# Fitting a minibinder to a bacterial ABC transporter ATPase

How do you grip a surface where oily side chains sit among polar ones? This site, on the ATPase component of a bacterial ABC transporter, is made of helices and a short connecting loop. A binder has to cover its hydrophobic parts while leaving polar groups with either water or a hydrogen-bond partner.

Target sequence: MGGYHDARGQQAQSLATKQSKVKSEADVAVTKAETVKRGSNKLSYNLQRELEGLPQRLEELEASLESLQAQVADASFFSQPHDHTQKVLADMAQAEQALEEAFERWEYLEALKNGA

Starting minibinder, 72 residues: MSAKEAIRDFVESYENGLNLPPSAVKIFVKKLAKLDPELVEYLGDKLDDGFDTDEEMVEYVIKEFKKILEND

At the outset, binder residues Asp9, Phe10, Leu18, Leu20 and Phe28 gather around the target's Phe78. Each mutant carries replacements in the binder and is compared with the best version so far, the working design. All structures and binding outcomes here come from computation, and none has been measured.

## 1. Tyr42

How does tyrosine 42 to proline compare with the starting design? It is predicted to underperform. Neither residue makes steady contact with the target, so the cost may lie in the binder's fold: proline lacks the backbone hydrogen that would help hold helix 3 together.

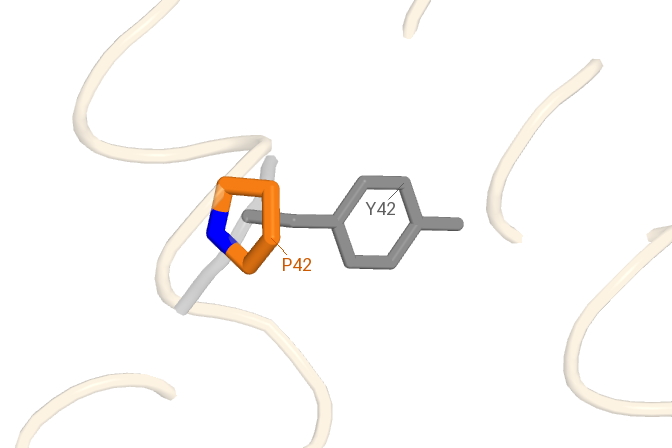
Tyrosine 42 to proline, with the old side chain gray and the new one orange; target residues, blue in these close-ups, are too distant to appear. Throughout, dashed lines are the polar contacts of just the one model drawn; some don't hold up in repeat predictions, and the text doesn't count them.

## 2. Met1, Phe10 and Ile27

True or false: combining methionine 1 to phenylalanine, phenylalanine 10 to methionine and isoleucine 27 to valine strengthens binding? False; predicted binding gets far weaker. Position 1 shifts from the target's Ser76 to Ala75, Met10 still meets target Phe78, and the shorter Val27 loses target Gln69. Losing either a ring or some reach could hurt, but the effects cannot be separated.

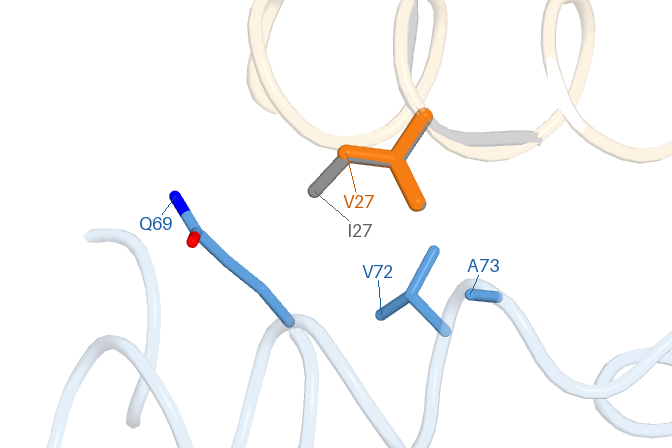
Isoleucine 27 to valine beside target Gln69, Val72 and Ala73, with the old binder laid onto the new pose.

## 3. Lys26

Would the lysine 26 to arginine mutant bind more weakly or more strongly? More strongly, the prediction says. Neither side chain at this helix 2 position holds on to the target, so the contacts leave the gain unexplained. Arg26 enters the working design.

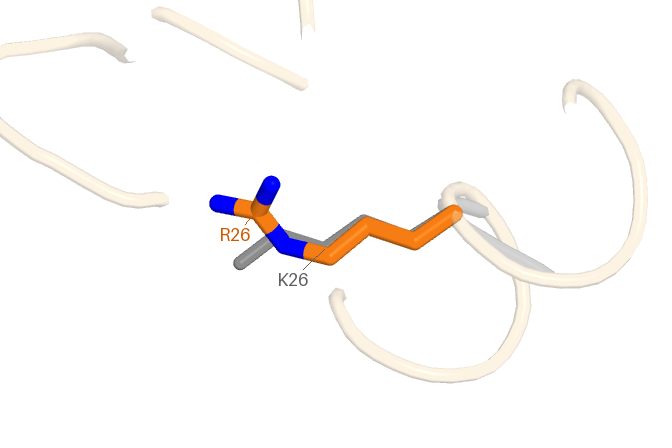
Lysine 26 to arginine, with no target residue close enough to draw.

## 4. Phe10

Should phenylalanine 10 to glutamine go into affinity maturation? No; it is predicted to undermine binding severely. Phe10, in helix 1, rests against the target's Phe78, and with glutamine the binder cannot be placed reliably. A polar amide is probably a poor substitute for a ring in this hydrophobic cluster.

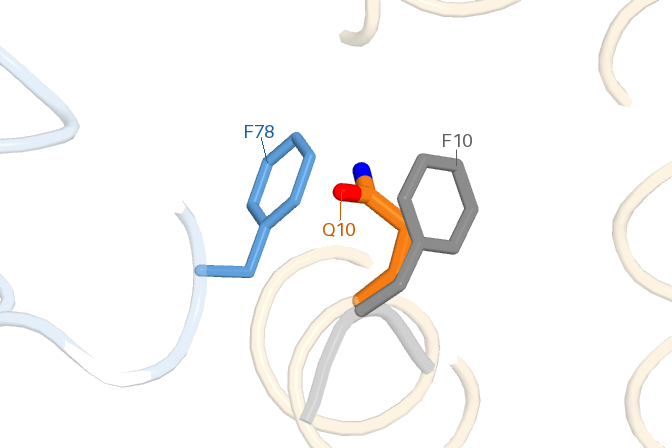
Phenylalanine 10 to glutamine near target Phe78, with the mutant laid onto the earlier pose.

## 5. Phe10, Leu18 and Leu32

How does a mutant with phenylalanine 10 to leucine, leucine 18 to glutamate and leucine 32 to phenylalanine fare? It is expected to fall far short of the working design, and its position on the target is uncertain. The binder's loop residue Leu18 normally lies against target Phe78, His82, Gln86 and Leu89, where burying a charge could be costly. However, the Phe10 ring also disappears and position 32, which grazes target Ala75, grows bulkier, so no single culprit emerges.

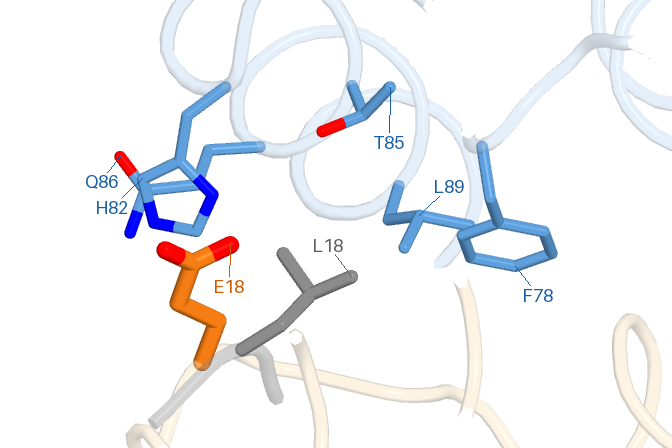
Leucine 18 to glutamate, laid onto the earlier pose beside target Phe78, His82, Thr85, Gln86 and Leu89.

## 6. Ala6

Is it true that alanine 6 to isoleucine strengthens binding? No; modelled binding gets much weaker. Ala6, in helix 1, sits against the target's Ala75, which the larger isoleucine only brushes. Binder Met1, Asp9 and Ile27 lose their packing on target Ser76, Ser79 and Val72, respectively, although Leu18 gains target Thr85. The branched side chain seems to nudge the binder out of position.

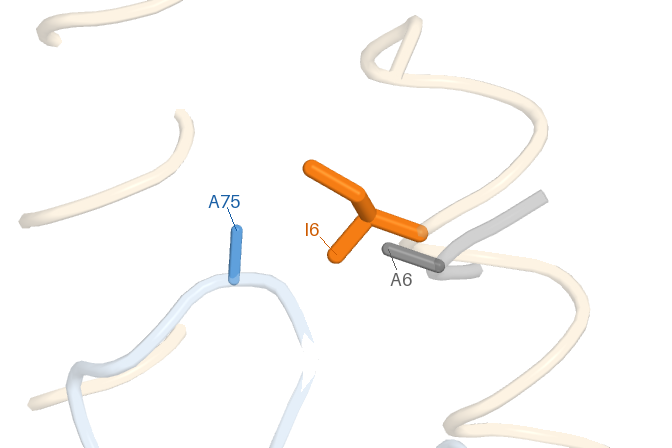
Alanine 6 to isoleucine beside target Ala75.

## 7. Phe28

Would phenylalanine 28 to tyrosine make binding weaker or stronger? Stronger, as computed. The ring in helix 2 still lies against the target's Ala75 and Phe78, and its new hydroxyl forms a hydrogen bond to the Ala75 backbone. The gain likely comes from satisfying a polar group in the target's loop without giving up packing. Tyr28 is carried forward.

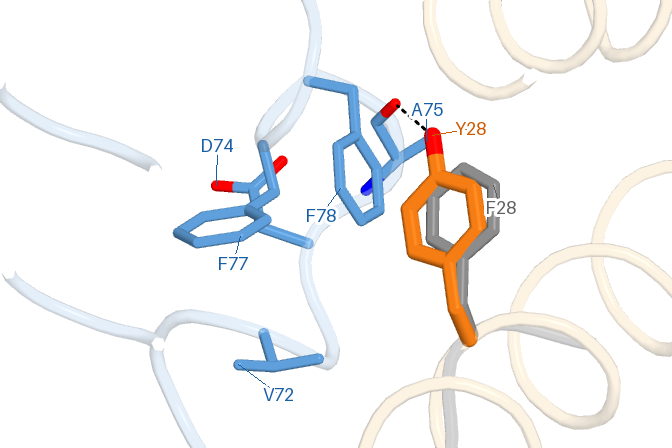
Phenylalanine 28 to tyrosine among target Val72, Asp74, Ala75, Phe77 and Phe78.

## 8. Asn16, Tyr28 and Leu32

Should asparagine 16 to proline, tyrosine 28 to leucine and leucine 32 to isoleucine go forward? No; together they sharply reduce predicted binding. Leu28 keeps target Phe78 but loses both packing and hydrogen bonding to target Ala75, which Ile32 also lets go. Pro16 gives up a faint touch on target His82 and may distort helix 1. Other contacts loosen too, including binder Asp9's hydrogen bond to target Ser79, and any of the replacements could contribute.

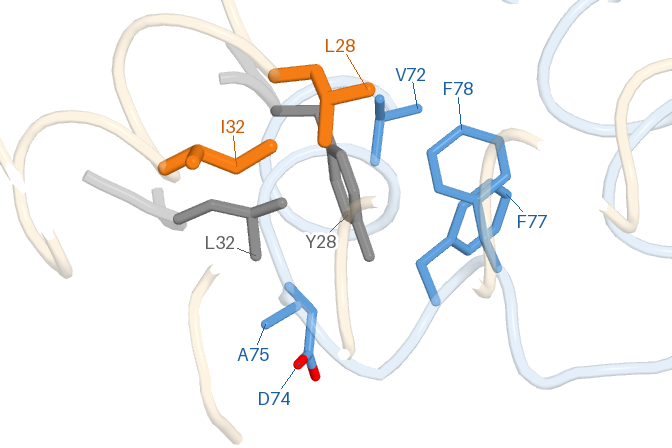
Tyrosine 28 to leucine and leucine 32 to isoleucine near target Val72, Asp74, Ala75, Phe77 and Phe78.

## 9. Asn19, Ser23 and Tyr28

How do asparagine 19 to phenylalanine, serine 23 to alanine and tyrosine 28 to phenylalanine affect the binder? The mutant is predicted to underperform badly. Ala23 cannot make serine's hydrogen bond to target Glu96, Phe28 drops the one to target Ala75, and Phe19 merely skims target Leu89 and Ala93. Mutant 7 suggests that removing the tyrosine hydroxyl explains at least part of the loss.

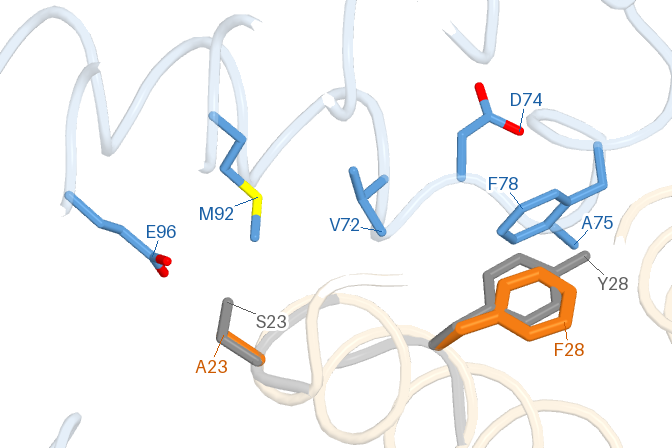
Tyrosine 28 to phenylalanine and serine 23 to alanine near target Ala75, Phe78, Met92 and Glu96, with the old binder laid onto the new pose.

## 10. Asp9

True or false: aspartate 9 to serine strengthens binding? False; computed binding is essentially unchanged. Serine packs less against the target's Ser79 but preserves the hydrogen bond to it and the contact with Phe78. The negative charge therefore looks dispensable, though the working design keeps Asp9.

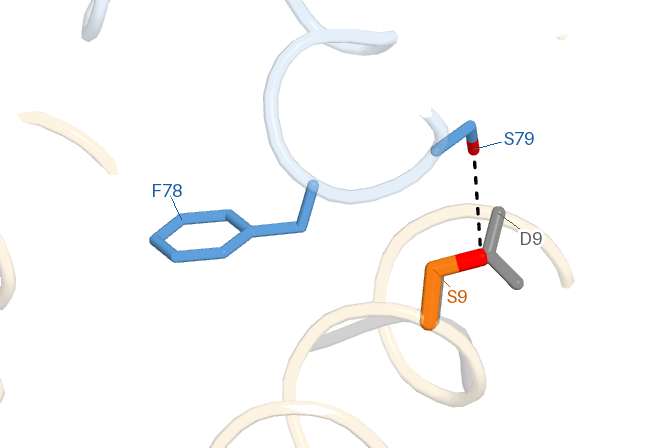
Aspartate 9 to serine beside target Phe78 and Ser79, with the old binder laid onto the new pose.

## 11. Pro21, Leu35 and Asp52

Would proline 21 to isoleucine, leucine 35 to methionine and aspartate 52 to proline loosen or tighten binding? They are predicted to tighten it. Loop position 21 trades the target's Leu89 for Met92 and Ala93, and Met35 in helix 2 settles against target Ala75, which leucine hardly reaches. Pro52 has no lasting target contact. Elsewhere, binder Ser13 gains a hydrogen bond to the backbone of target Phe78, and binder Ala24 meets target Val72. Better hydrophobic coverage is a plausible reason, but the credit belongs to the set, and all three are kept.

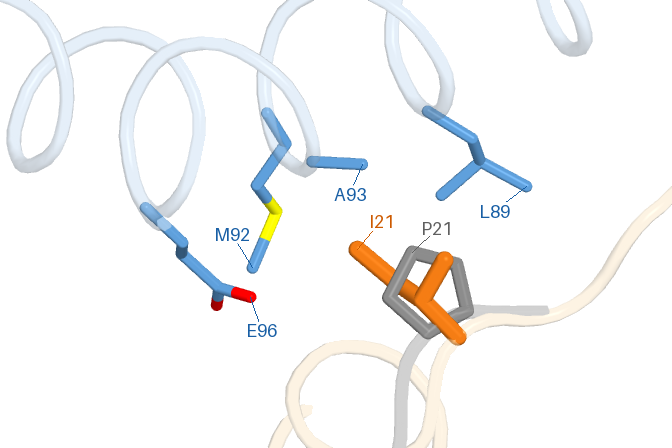
Proline 21 to isoleucine beside target Leu89, Met92, Ala93 and Glu96.

## 12. Ser2, Pro22 and Lys67

Do serine 2 to threonine, proline 22 to glycine and lysine 67 to arginine belong in affinity maturation? They are optional; predicted binding seems unaffected. None of these positions engages the target steadily, before or after, and the working design stays as it is.

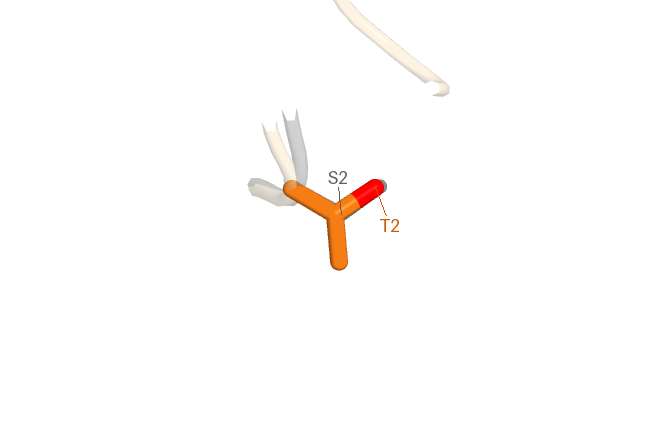
Serine 2 to threonine, with no target residue near enough to show.

## 13. Thr53

How does threonine 53 to serine compare with the working design? It is expected to roughly match it. The replacement removes a methyl group from a loop residue with no stable target contact, and it is not adopted.

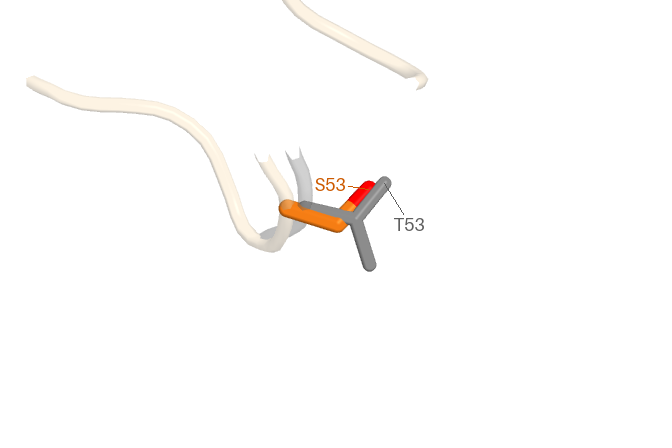
Threonine 53 to serine, with the target too distant to draw.

## 14. Glu70

Is it true that glutamate 70 to alanine improves binding? No; modelled binding stays about level. Neither residue at this helix 4 position has a steady partner on the target, which may be why the charge matters little. Glu70 stays.

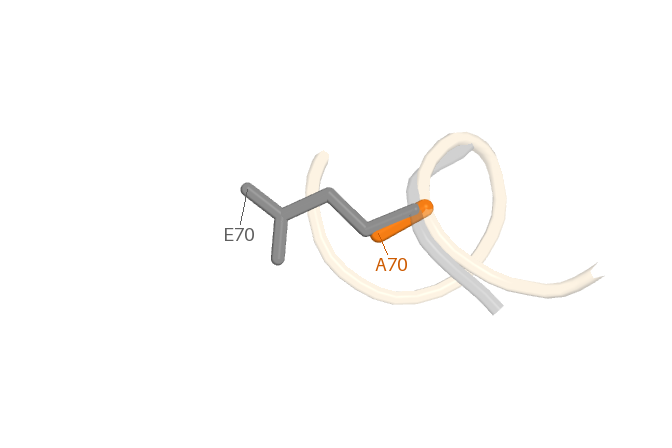
Glutamate 70 to alanine, with no target residue within drawing range.

## 15. Ala24

Would the alanine 24 to glycine mutant bind more weakly or more strongly? Far more weakly, by prediction, and no dependable bound arrangement emerges. Ala24 nestles against the target's Val72 and Met92. Glycine removes its methyl group and may also make helix 2 less stable.

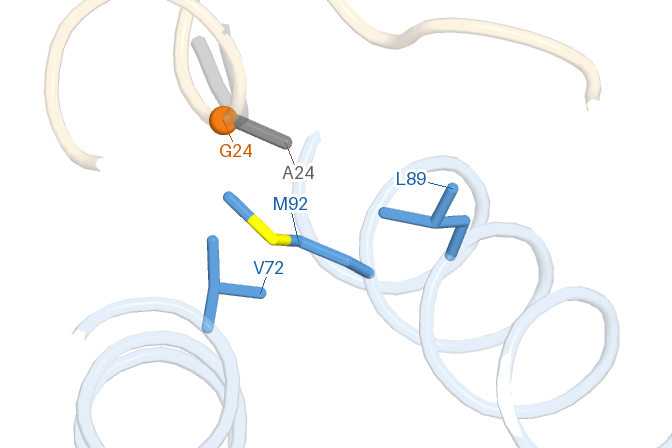
Alanine 24 to glycine, laid onto the earlier pose near target Val72, Leu89 and Met92.

## 16. Asp9, Phe10 and Ala24

Should aspartate 9 to leucine, phenylalanine 10 to tyrosine and alanine 24 to leucine be taken up? No; computed binding drops steeply, and the binder's placement becomes unreliable. Leucine's side chain cannot hydrogen-bond to target Ser79, Tyr10 brings a hydroxyl to the cluster around target Phe78, and Leu24 may crowd target Val72 and Met92. This mutant cannot distinguish among those explanations.

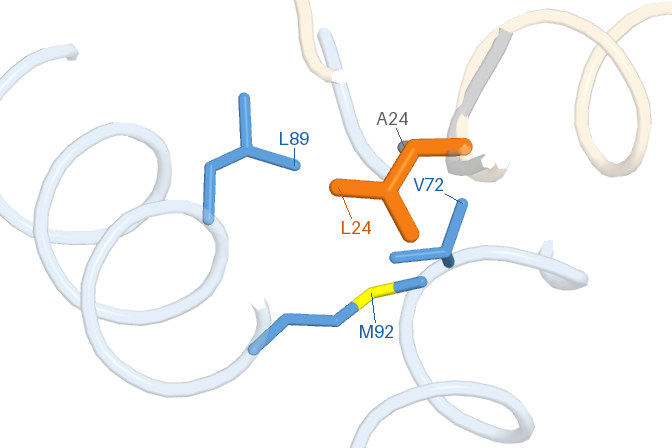
Alanine 24 to leucine, laid onto the earlier pose near target Val72, Leu89 and Met92.

## What this target wants

The best design is mutant 11, which carries Ile21, Arg26, Tyr28, Met35 and Pro52. It is predicted to bind far better than the start, with a confidently modelled interface.

Final sequence: MSAKEAIRDFVESYENGLNLIPSAVRIYVKKLAKMDPELVEYLGDKLDDGFPTDEEMVEYVIKEFKKILEND

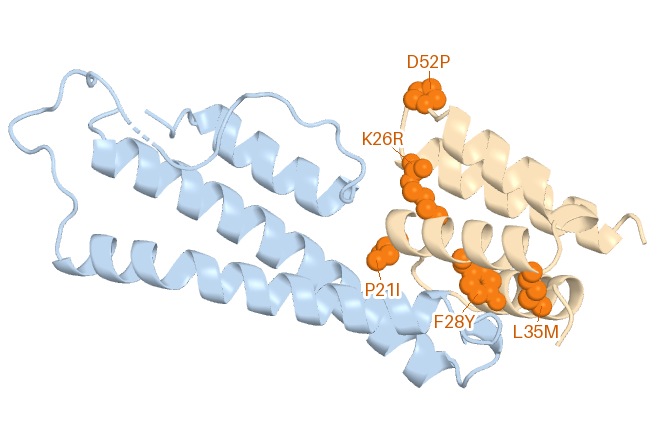
The final complex, with the target pale blue, the binder pale orange and side chains that differ from the start as orange spheres.

The predictions favor a hydrophobic collar around the target's Phe78, built from binder Phe10, Leu18, Leu20 and Tyr28. Tyrosine suits position 28, apparently because it both packs and bonds to the backbone of target Ala75. Nonpolar binder residues extend the interface: Ile21 on target Met92 and Ala93, the small Ala24 on Val72 and Met92, Ile27 on Gln69, Val72 and Ala73, and Met35 on Ala75.

The favored polar partners are aspartate or serine at binder position 9 for target Ser79, Ser13 for the target's Phe78 backbone, and Ser23 for target Glu96. Arginine is preferred to lysine at binder position 26, for reasons the contacts do not reveal.

Within the binder, the predictions argue against glutamine at 10, isoleucine's bulk at 6, glycine at 24 and proline at 42. Every mutant that replaces Phe10 fares far worse. A charge at 18, a large residue at 24 and loss of the Ser23 hydroxyl also look risky, although each appears only alongside other replacements.